User: The target is a DUF6966 domain-containing protein from Xanthomonadaceae: MESMRELEEVLRRLVTLLSDPEAKQWRKRVEKYVGQIASGNVSGTSDFLAMYQGGMGSFLDLQGSSVDSHQELSSLRDRAYNLAREVVK

The starting design is a 94-residue minibinder: MDYSSVFKIISKLIRALPYKSDKYSPEFWELYDAVARSIDRKAFERAFKAKSKKERERIIVEAKLQMLQLRLYVNGYEPEEIEELTDELLKLLD

Modelled complex:
């Protein structure tokens, strides 16, 4: 429950960060998963985790456009991953 | 050169590298994913402990450089070539 609420908060923050046109597909996916998680649909968390697969061109390959935005992206991406893994346990 | 300028140079280099997704096995891409997550994790941990804005910015530029190194490796660059390029980029941080 605590991890789930923290995950939702982190994902909402991630949505606001993904404002660039090149991030549009990722923002839409995260928005969908936040809505699922907020309504109690646990599949939203496992669907979010699938974004961390795929090699080059995947969500892990996404880069921030500035030092500050890249720092925030890296931090939120790492924190969201770990929280999502705790939630699906 | 300042950290923001070096960050942008690295970003341009990453964008210039082609994607070669058909060359490697699914197992290789699992390893790629794990390395990319590790880069995020280390950047977060180091940046959290940074004692100045300059130290934090350097840590983030270094994380970007590690992504470049990963992309160079996937594109078939030899370790010596990767080291040579990254040494040149690191000199710009001094």
């Amino acid at each position: 429950m605590e991890s789930m609420r923290e995950l939702e908060e982190v994902l909402r923050r991630l949505v606001t960060l993904l404002s660039d046109p090149e991030a549009k597909q990722w923002r839409k996916r995260v928005e969908k998963y936040v809505g699922q998680i907020a309504s109690g649909n646990v599949s939203g968390t496992s669907d979010f985790l699938a974004m961390y697969q795929g090699g080059m061109g995947s969500f892990l390959d996404l880069q921030g456009s500035s030092v500050d935005s890249h720092q925030e992206l890296s931090s939120l991406r790492d924190r969201a991953y770990n929280l999502a893994r705790e939630v699906v346990k | 050169m300042d950290y923001s300028s070096v960050f942008k140079i690295i970003s341009k280099l990453i964008r210039a590298l082609p994607y070669k997704s058909d060359k490697y096995s699914p197992e290789f891409w699992e390893l790629y994913d794990a390395v990319a997550r590790s880069i995020d994790r280390k950047a977060f941990e180091r940046a959290f402990k940074a004692k100045s804005k300059k130290e934090r910015e350097r840590i983030i530029v270094e994380a970007k450089l590690q992504m470049l190194q990963l992309r160079l490796y996937v594109n078939g660059y030899e370790p010596e070539e990767i080291e040579e390029l990254t040494d040149e980029l690191l000199k710009l941080l001094d």

Where do they meet?

Reply: The binder's helices cover the target's helices and loops from Tyr52 to Asn82. Every structure and effect described here is computed rather than measured.

User: Does the binder mutant Ser21Ala+Asp33Ala bind less or more avidly than the start?

Reply: Ser21 grazes target Met56, while Asp33 touches target Gln53 and Leu60 and hydrogen-bonds to the backbone of Gly54 and Gly55. The mutant is predicted to bind far less avidly, with no reliable pose. Losing those backbone bonds is a plausible cause.

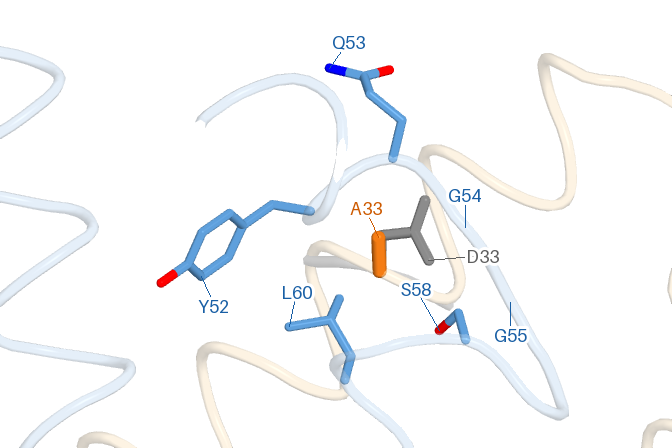
Asp33Ala beside target Gln53, Gly54 and Gly55, with the old side chain gray, the new orange and target residues blue. The close-ups each come from a single predicted structure, whose polar contacts are dashed; some don't hold up in repeat predictions, and the text doesn't count them.

User: Does Ser4Ala+Arg41Ile weaken or strengthen the association?

Reply: Ser4 brushes target Val67; Arg41 salt-bridges target Asp78 and hydrogen-bonds to Asn82. The modelled association weakens greatly, and no convincing complex forms, perhaps because isoleucine cannot replace those polar bonds.

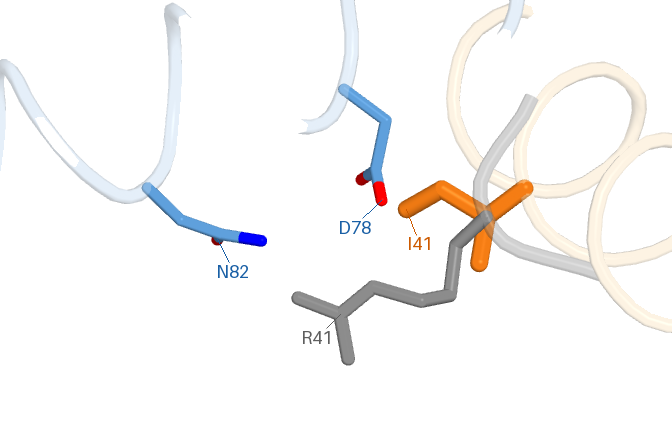
Arg41Ile beside target Asp78 and Asn82.

User: Is Ser4Glu+Ala36Leu enhancing, neutral or detrimental?

Reply: Ser4 hardly reaches target Val67, and Ala36 rests on target Leu60. The predicted effect is enhancing, so this becomes the working design. Glu4 meets target Ser66 and Val67, bonding to the latter's backbone, while Leu36 spans target Leu60 and Asp61. Binder Ile14 also gains contact with target Gln63. Either longer side chain may help by closing a gap.

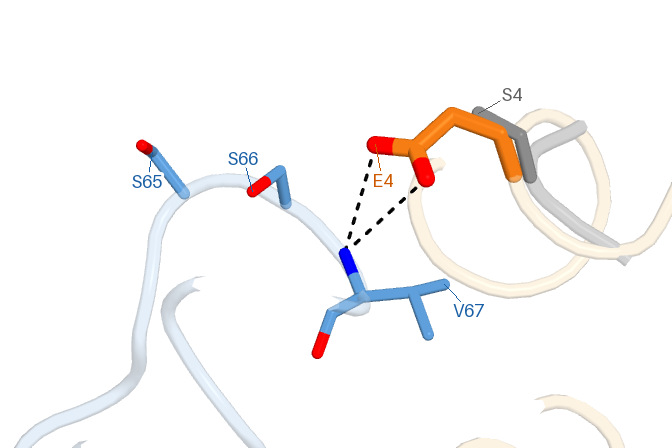
Ser4Glu beside target Ser65, Ser66 and Val67.

User: Does Phe7Leu+Asp33Glu make it a weaker binder?

Reply: Phe7, on helix 1, lies against target Gly64, Ser66, Val67 and His70; Asp33, on helix 2, holds target Gly54 and Gly55. Yes, predicted binding is far weaker, with no dependable pose. Leucine may underfill the ring's space, and glutamate may overreach the glycines.

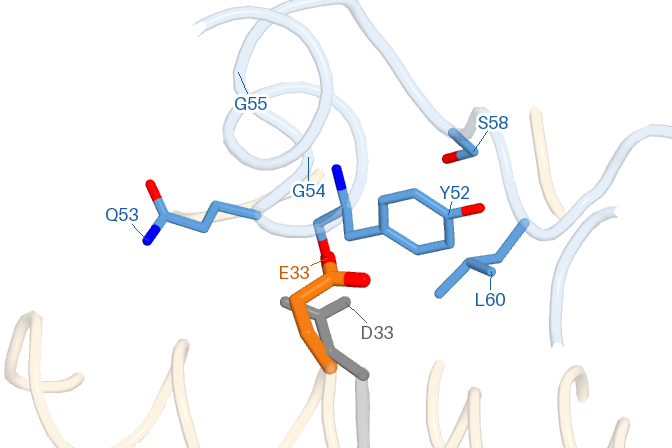
Asp33Glu beside target Gly54, Gly55 and Leu60.

User: Does Arg41Asp+Lys64Gln cost us anything?

Reply: Arg41 bonds to target Asp78 and Asn82, and Lys64 to target Gln63. Yes, some computed binding is lost. Gln64 keeps its hydrogen bond, but Asp41 faces target Asp78, probably turning attraction into repulsion. Binder Tyr32 also loses its bond to target Asp61.

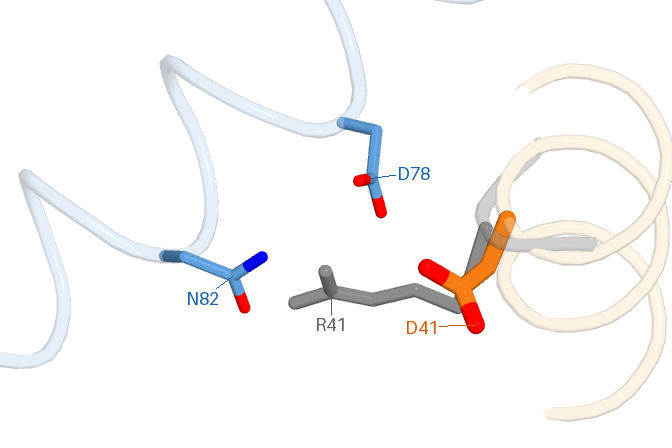
Arg41Asp beside target Asp78 and Asn82.

User: Which way does Ser11Asn+Arg15Gln+Ile60Lys shift affinity?

Reply: Ser11 skims target Gln63, Arg15 has no regular partner, and Ile60 nestles against target Val67, His70 and Gln71. Predicted affinity drops sharply, and the binder docks differently. Asn11 meets target Leu60, Gln15 reaches target Tyr52, Tyr81 and Arg85, and Lys60 pairs with target Asp61. The original niche of position 60 may reject a charge.

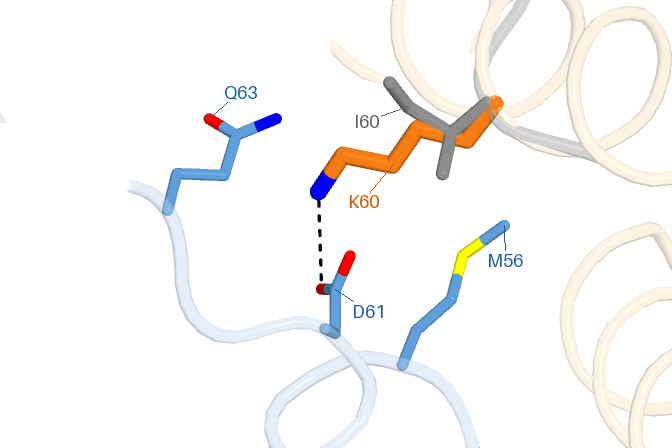
Ile60Lys near target Met56, Asp61 and Gln63, with the old binder laid onto the new pose.

User: Does Phe7Leu+Lys8Phe bind less or more avidly?

Reply: Phe7 covers the target patch around Gly64 and His70, while Lys8 just reaches target Ser65. Far less avid binding is expected, with no trustworthy pose. Both mutants containing Phe7Leu fare badly, which suggests the ring matters, though neither isolates it.

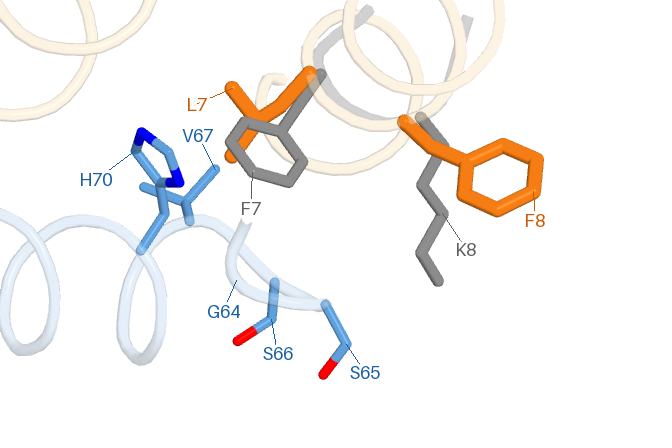
Phe7Leu+Lys8Phe laid onto the earlier pose, near target Gly64, Ser65, Val67 and His70.

User: Does Asp33Asn+Asp40Tyr+Arg56Leu weaken or strengthen the association?

Reply: Asp33 holds the target's glycine loop, Asp40 bonds to target Ser74 and Arg77, and Arg56 to target Asp68 and Gln71. The predicted association weakens severely, leaving the placement uncertain. Removing salt bridges while adding a bulky tyrosine could explain it.

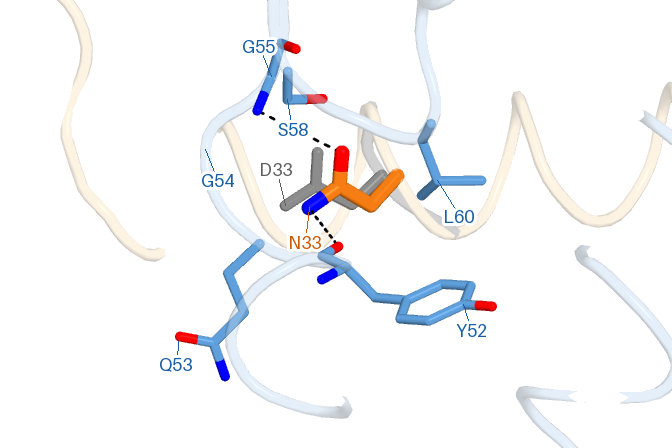
Asp33Asn beside target Gln53, Gly54 and Gly55.

User: How would you classify Asp33Asn+Arg56Ala?

Reply: Again, Asp33 bonds to target Gly54 and Gly55, and Arg56 to target Asp68 and Gln71. The computed effect is detrimental, though a pose survives. Asn33 keeps the bond to target Gly55 only, and Ala56 scarcely reaches target Gln71. This milder loss suggests that Asp40Tyr, or leucine at 56, deepens the previous one.

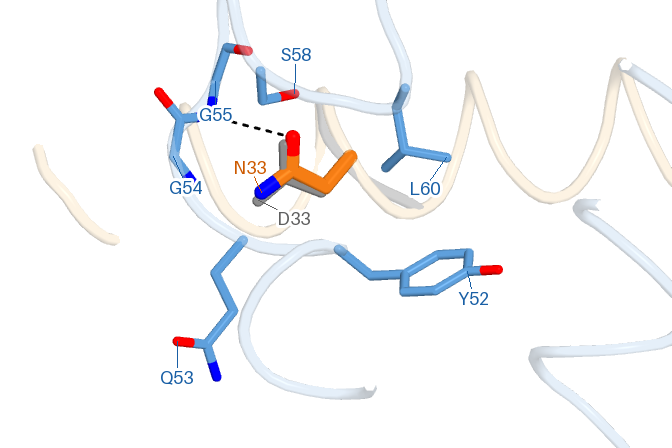
Asp33Asn near target Gly54, Gly55 and Leu60.

User: Does Ile14Tyr+Phe44Ile+Ile60Phe make it a weaker binder?

Reply: Ile14 touches target Gln63, Phe44 target Ser75, and Ile60 target Val67, His70 and Gln71. No, it is predicted to be stronger, and becomes the working design. Tyr14 hydrogen-bonds to target Asp61, Ile44 contacts target Ser75 and Asp78, and Phe60 lies on target Gln71 and Ser74. Together these seem to outweigh contacts lost by binder Tyr32 and Arg56.

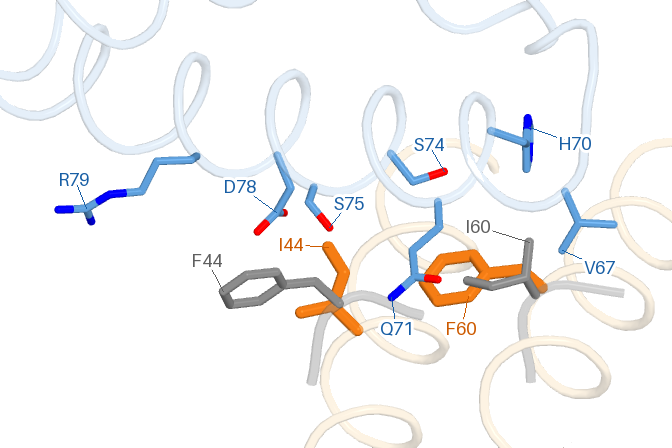
Ile60Phe+Phe44Ile beside target Gln71, Ser74, Ser75 and Asp78.

User: Is there a cost to Tyr14Phe+Phe60Ile?

Reply: Tyr14 bonds to target Asp61, and Phe60 covers target Gln71 and Ser74. Modelled binding roughly holds, so the working design stays. Phe14 still touches target Asp61 and Gln63, Ile60 resumes its earlier contacts, and binder Arg56 bonds again to target Asp68 and Gln71. The hydroxyl may be dispensable, or its loss offset.

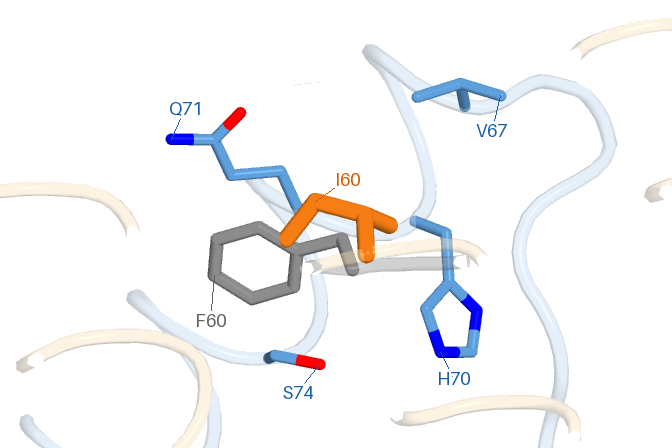
Phe60Ile beside target Val67, His70, Gln71 and Ser74.

User: In which direction does Tyr19Lys+Lys64Leu move affinity?

Reply: Tyr19, in a loop, leans on target Met56 and Gly57; Lys64, on helix 3, hydrogen-bonds to target Gln63. Predicted affinity rises, making this the working design. Lys19 only grazes target Met56, while Leu64 rests against target Gln63, which now bonds to binder Ser11. That rearrangement may help, but other contacts are lost, so the gain is not clearly explained.

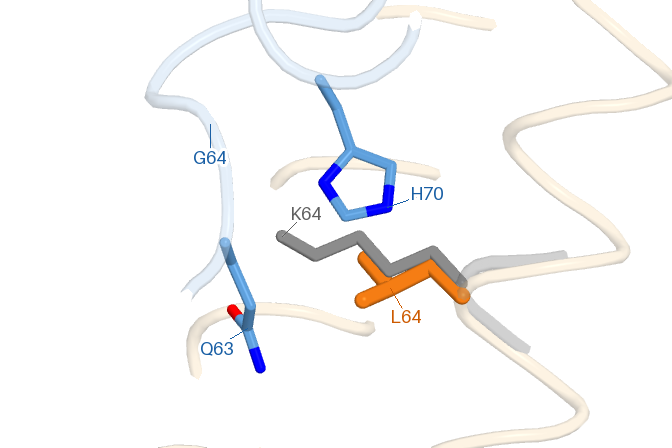
Lys64Leu beside target Gln63, Gly64 and His70.

User: Does Ser11Phe+Ser21Asn bind less or more avidly?

Reply: Ser11 bonds to target Gln63, and Ser21 brushes target Met56. Less avid binding is predicted. Asn21 remains peripheral, while Phe11 spreads over target Gln63, Gly64 and Ser65 without the hydrogen bond. Binder Tyr14, Lys53 and Phe60 each lose a contact, so the ring may nudge the interface.

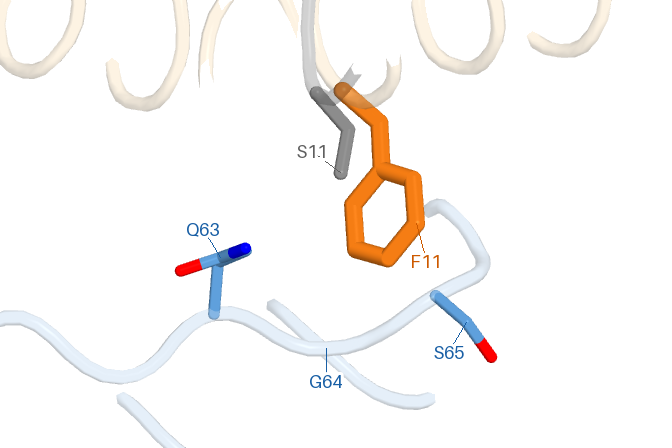
Ser11Phe beside target Gln63, Gly64 and Ser65.

User: Does Phe7Ser+Phe60Leu weaken or strengthen the association?

Reply: Phe7 sits on target Gly64, Ser66, Val67 and His70, and Phe60 on target Gln71 and Ser74. The computed association is much weaker, with no credible pose. Since position 60 accepts isoleucine, losing the ring at 7 is the likelier cause.

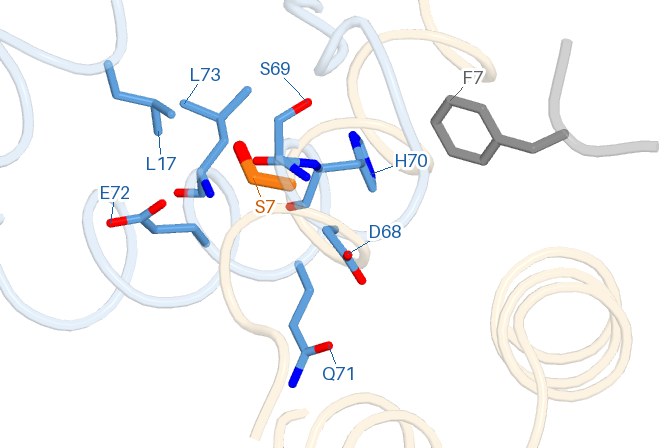
Phe7Ser laid onto the earlier pose, with target Asp68, His70 and Gln71.

User: Is Ser11Thr+Trp29Glu+Asp40Glu enhancing, neutral or detrimental?

Reply: Ser11 bonds to target Gln63, Trp29 covers target Gly55 and Met56, and Asp40 engages target Ser74 and Arg77. The expected effect is detrimental. Thr11 loses the bond, Glu29 touches target Gly54 instead, and Glu40 keeps its partners but approaches target Asp78. Lost packing and charge repulsion could both contribute.

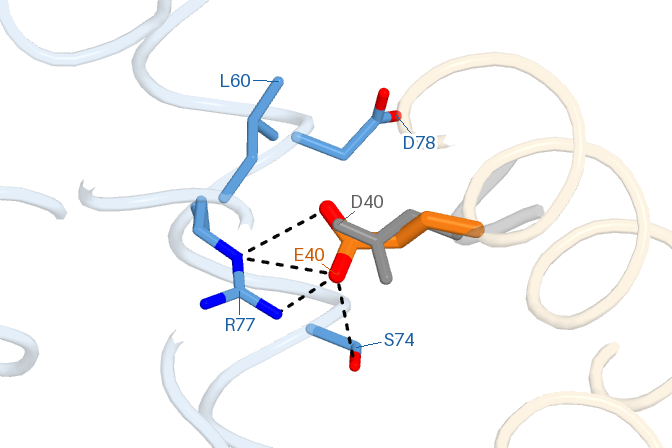
Asp40Glu beside target Ser74, Arg77 and Asp78.

User: Does Asp40Phe+Phe60Asn make it a weaker binder?

Reply: Asp40 bonds to target Ser74 and Arg77, while Phe60 lies over target Gln71 and Ser74. Yes, it is predicted to be far weaker. Phe40 touches target Leu60 and Arg77, and Asn60 hydrogen-bonds to target Gln71. These apparently cannot replace the salt bridge and broader packing.

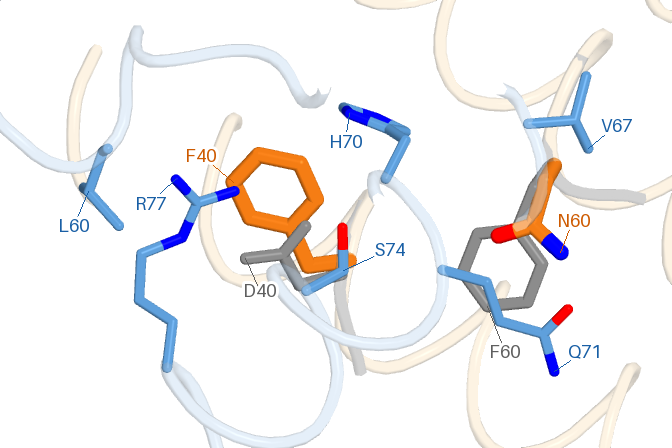
Asp40Phe+Phe60Asn beside target Leu60, Gln71, Ser74 and Arg77.

User: Does Tyr3Gln+Leu36Met+Leu64Met cost any binding?

Reply: Tyr3 skims target Val67, Leu36 touches target Leu60, and Leu64 target Gln63. Predicted binding is about the same, and the working design stays. Each position keeps its partner, and Met64 adds target His70, though binder Lys53 and Met67 lose contacts. Methionine seems a reasonable nonpolar substitute for both leucines.

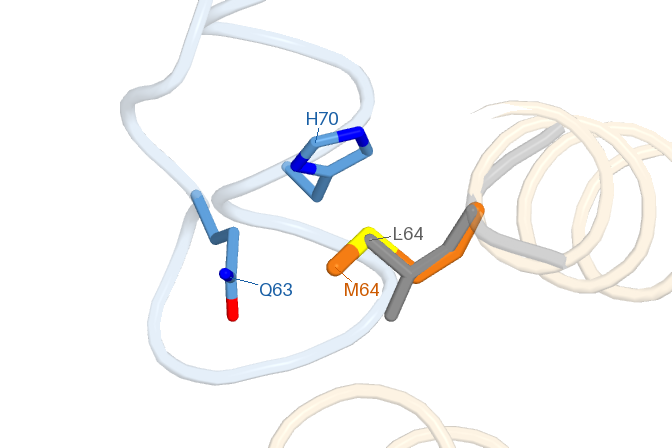
Leu64Met beside target Gln63 and His70.

User: Which design is best overall?

Reply: It carries Ser4Glu+Ile14Tyr+Tyr19Lys+Ala36Leu+Phe44Ile+Ile60Phe+Lys64Leu and is predicted to bind far better than the start, with a confidently modelled interface. Its sequence is: MDYESVFKIISKLYRALPKKSDKYSPEFWELYDAVLRSIDRKAIERAFKAKSKKERERIFVEALLQMLQLRLYVNGYEPEEIEELTDELLKLLD

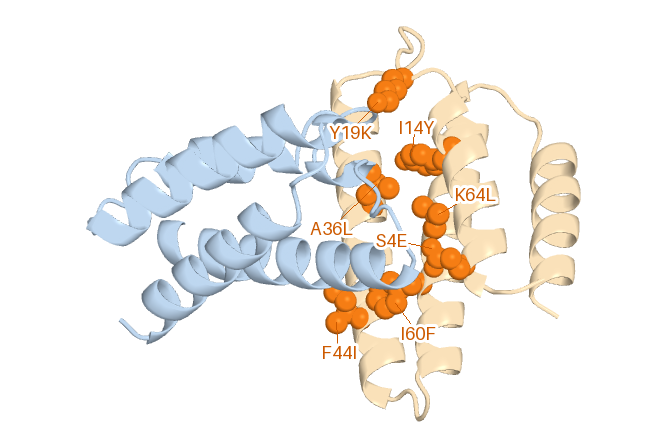
The final complex, with the target pale blue, the binder pale orange and changed side chains as orange spheres.

User: What does this target want from a binder?

Reply: Because the changes come in groups, individual roles are inferred. On binder helix 2, the predictions favor Asp33 against the backbone of target Gly54 and Gly55, Asp40 opposite target Arg77, and Arg41 opposite target Asp78.

Around those polar anchors they favor nonpolar packing: Phe7 by target Val67 and His70, Trp29 over target Met56, an aromatic ring at binder position 14, leucine or methionine at 36 and 64, isoleucine at 44, and phenylalanine or isoleucine at 60. Glu4 and a small Ser11 add hydrogen bonds to target Val67 and Gln63.

They disfavor shrinking binder Phe7, replacing Asp33, bulky rings at 11 or 40, polar side chains at 60, and negative charge near target Asp78.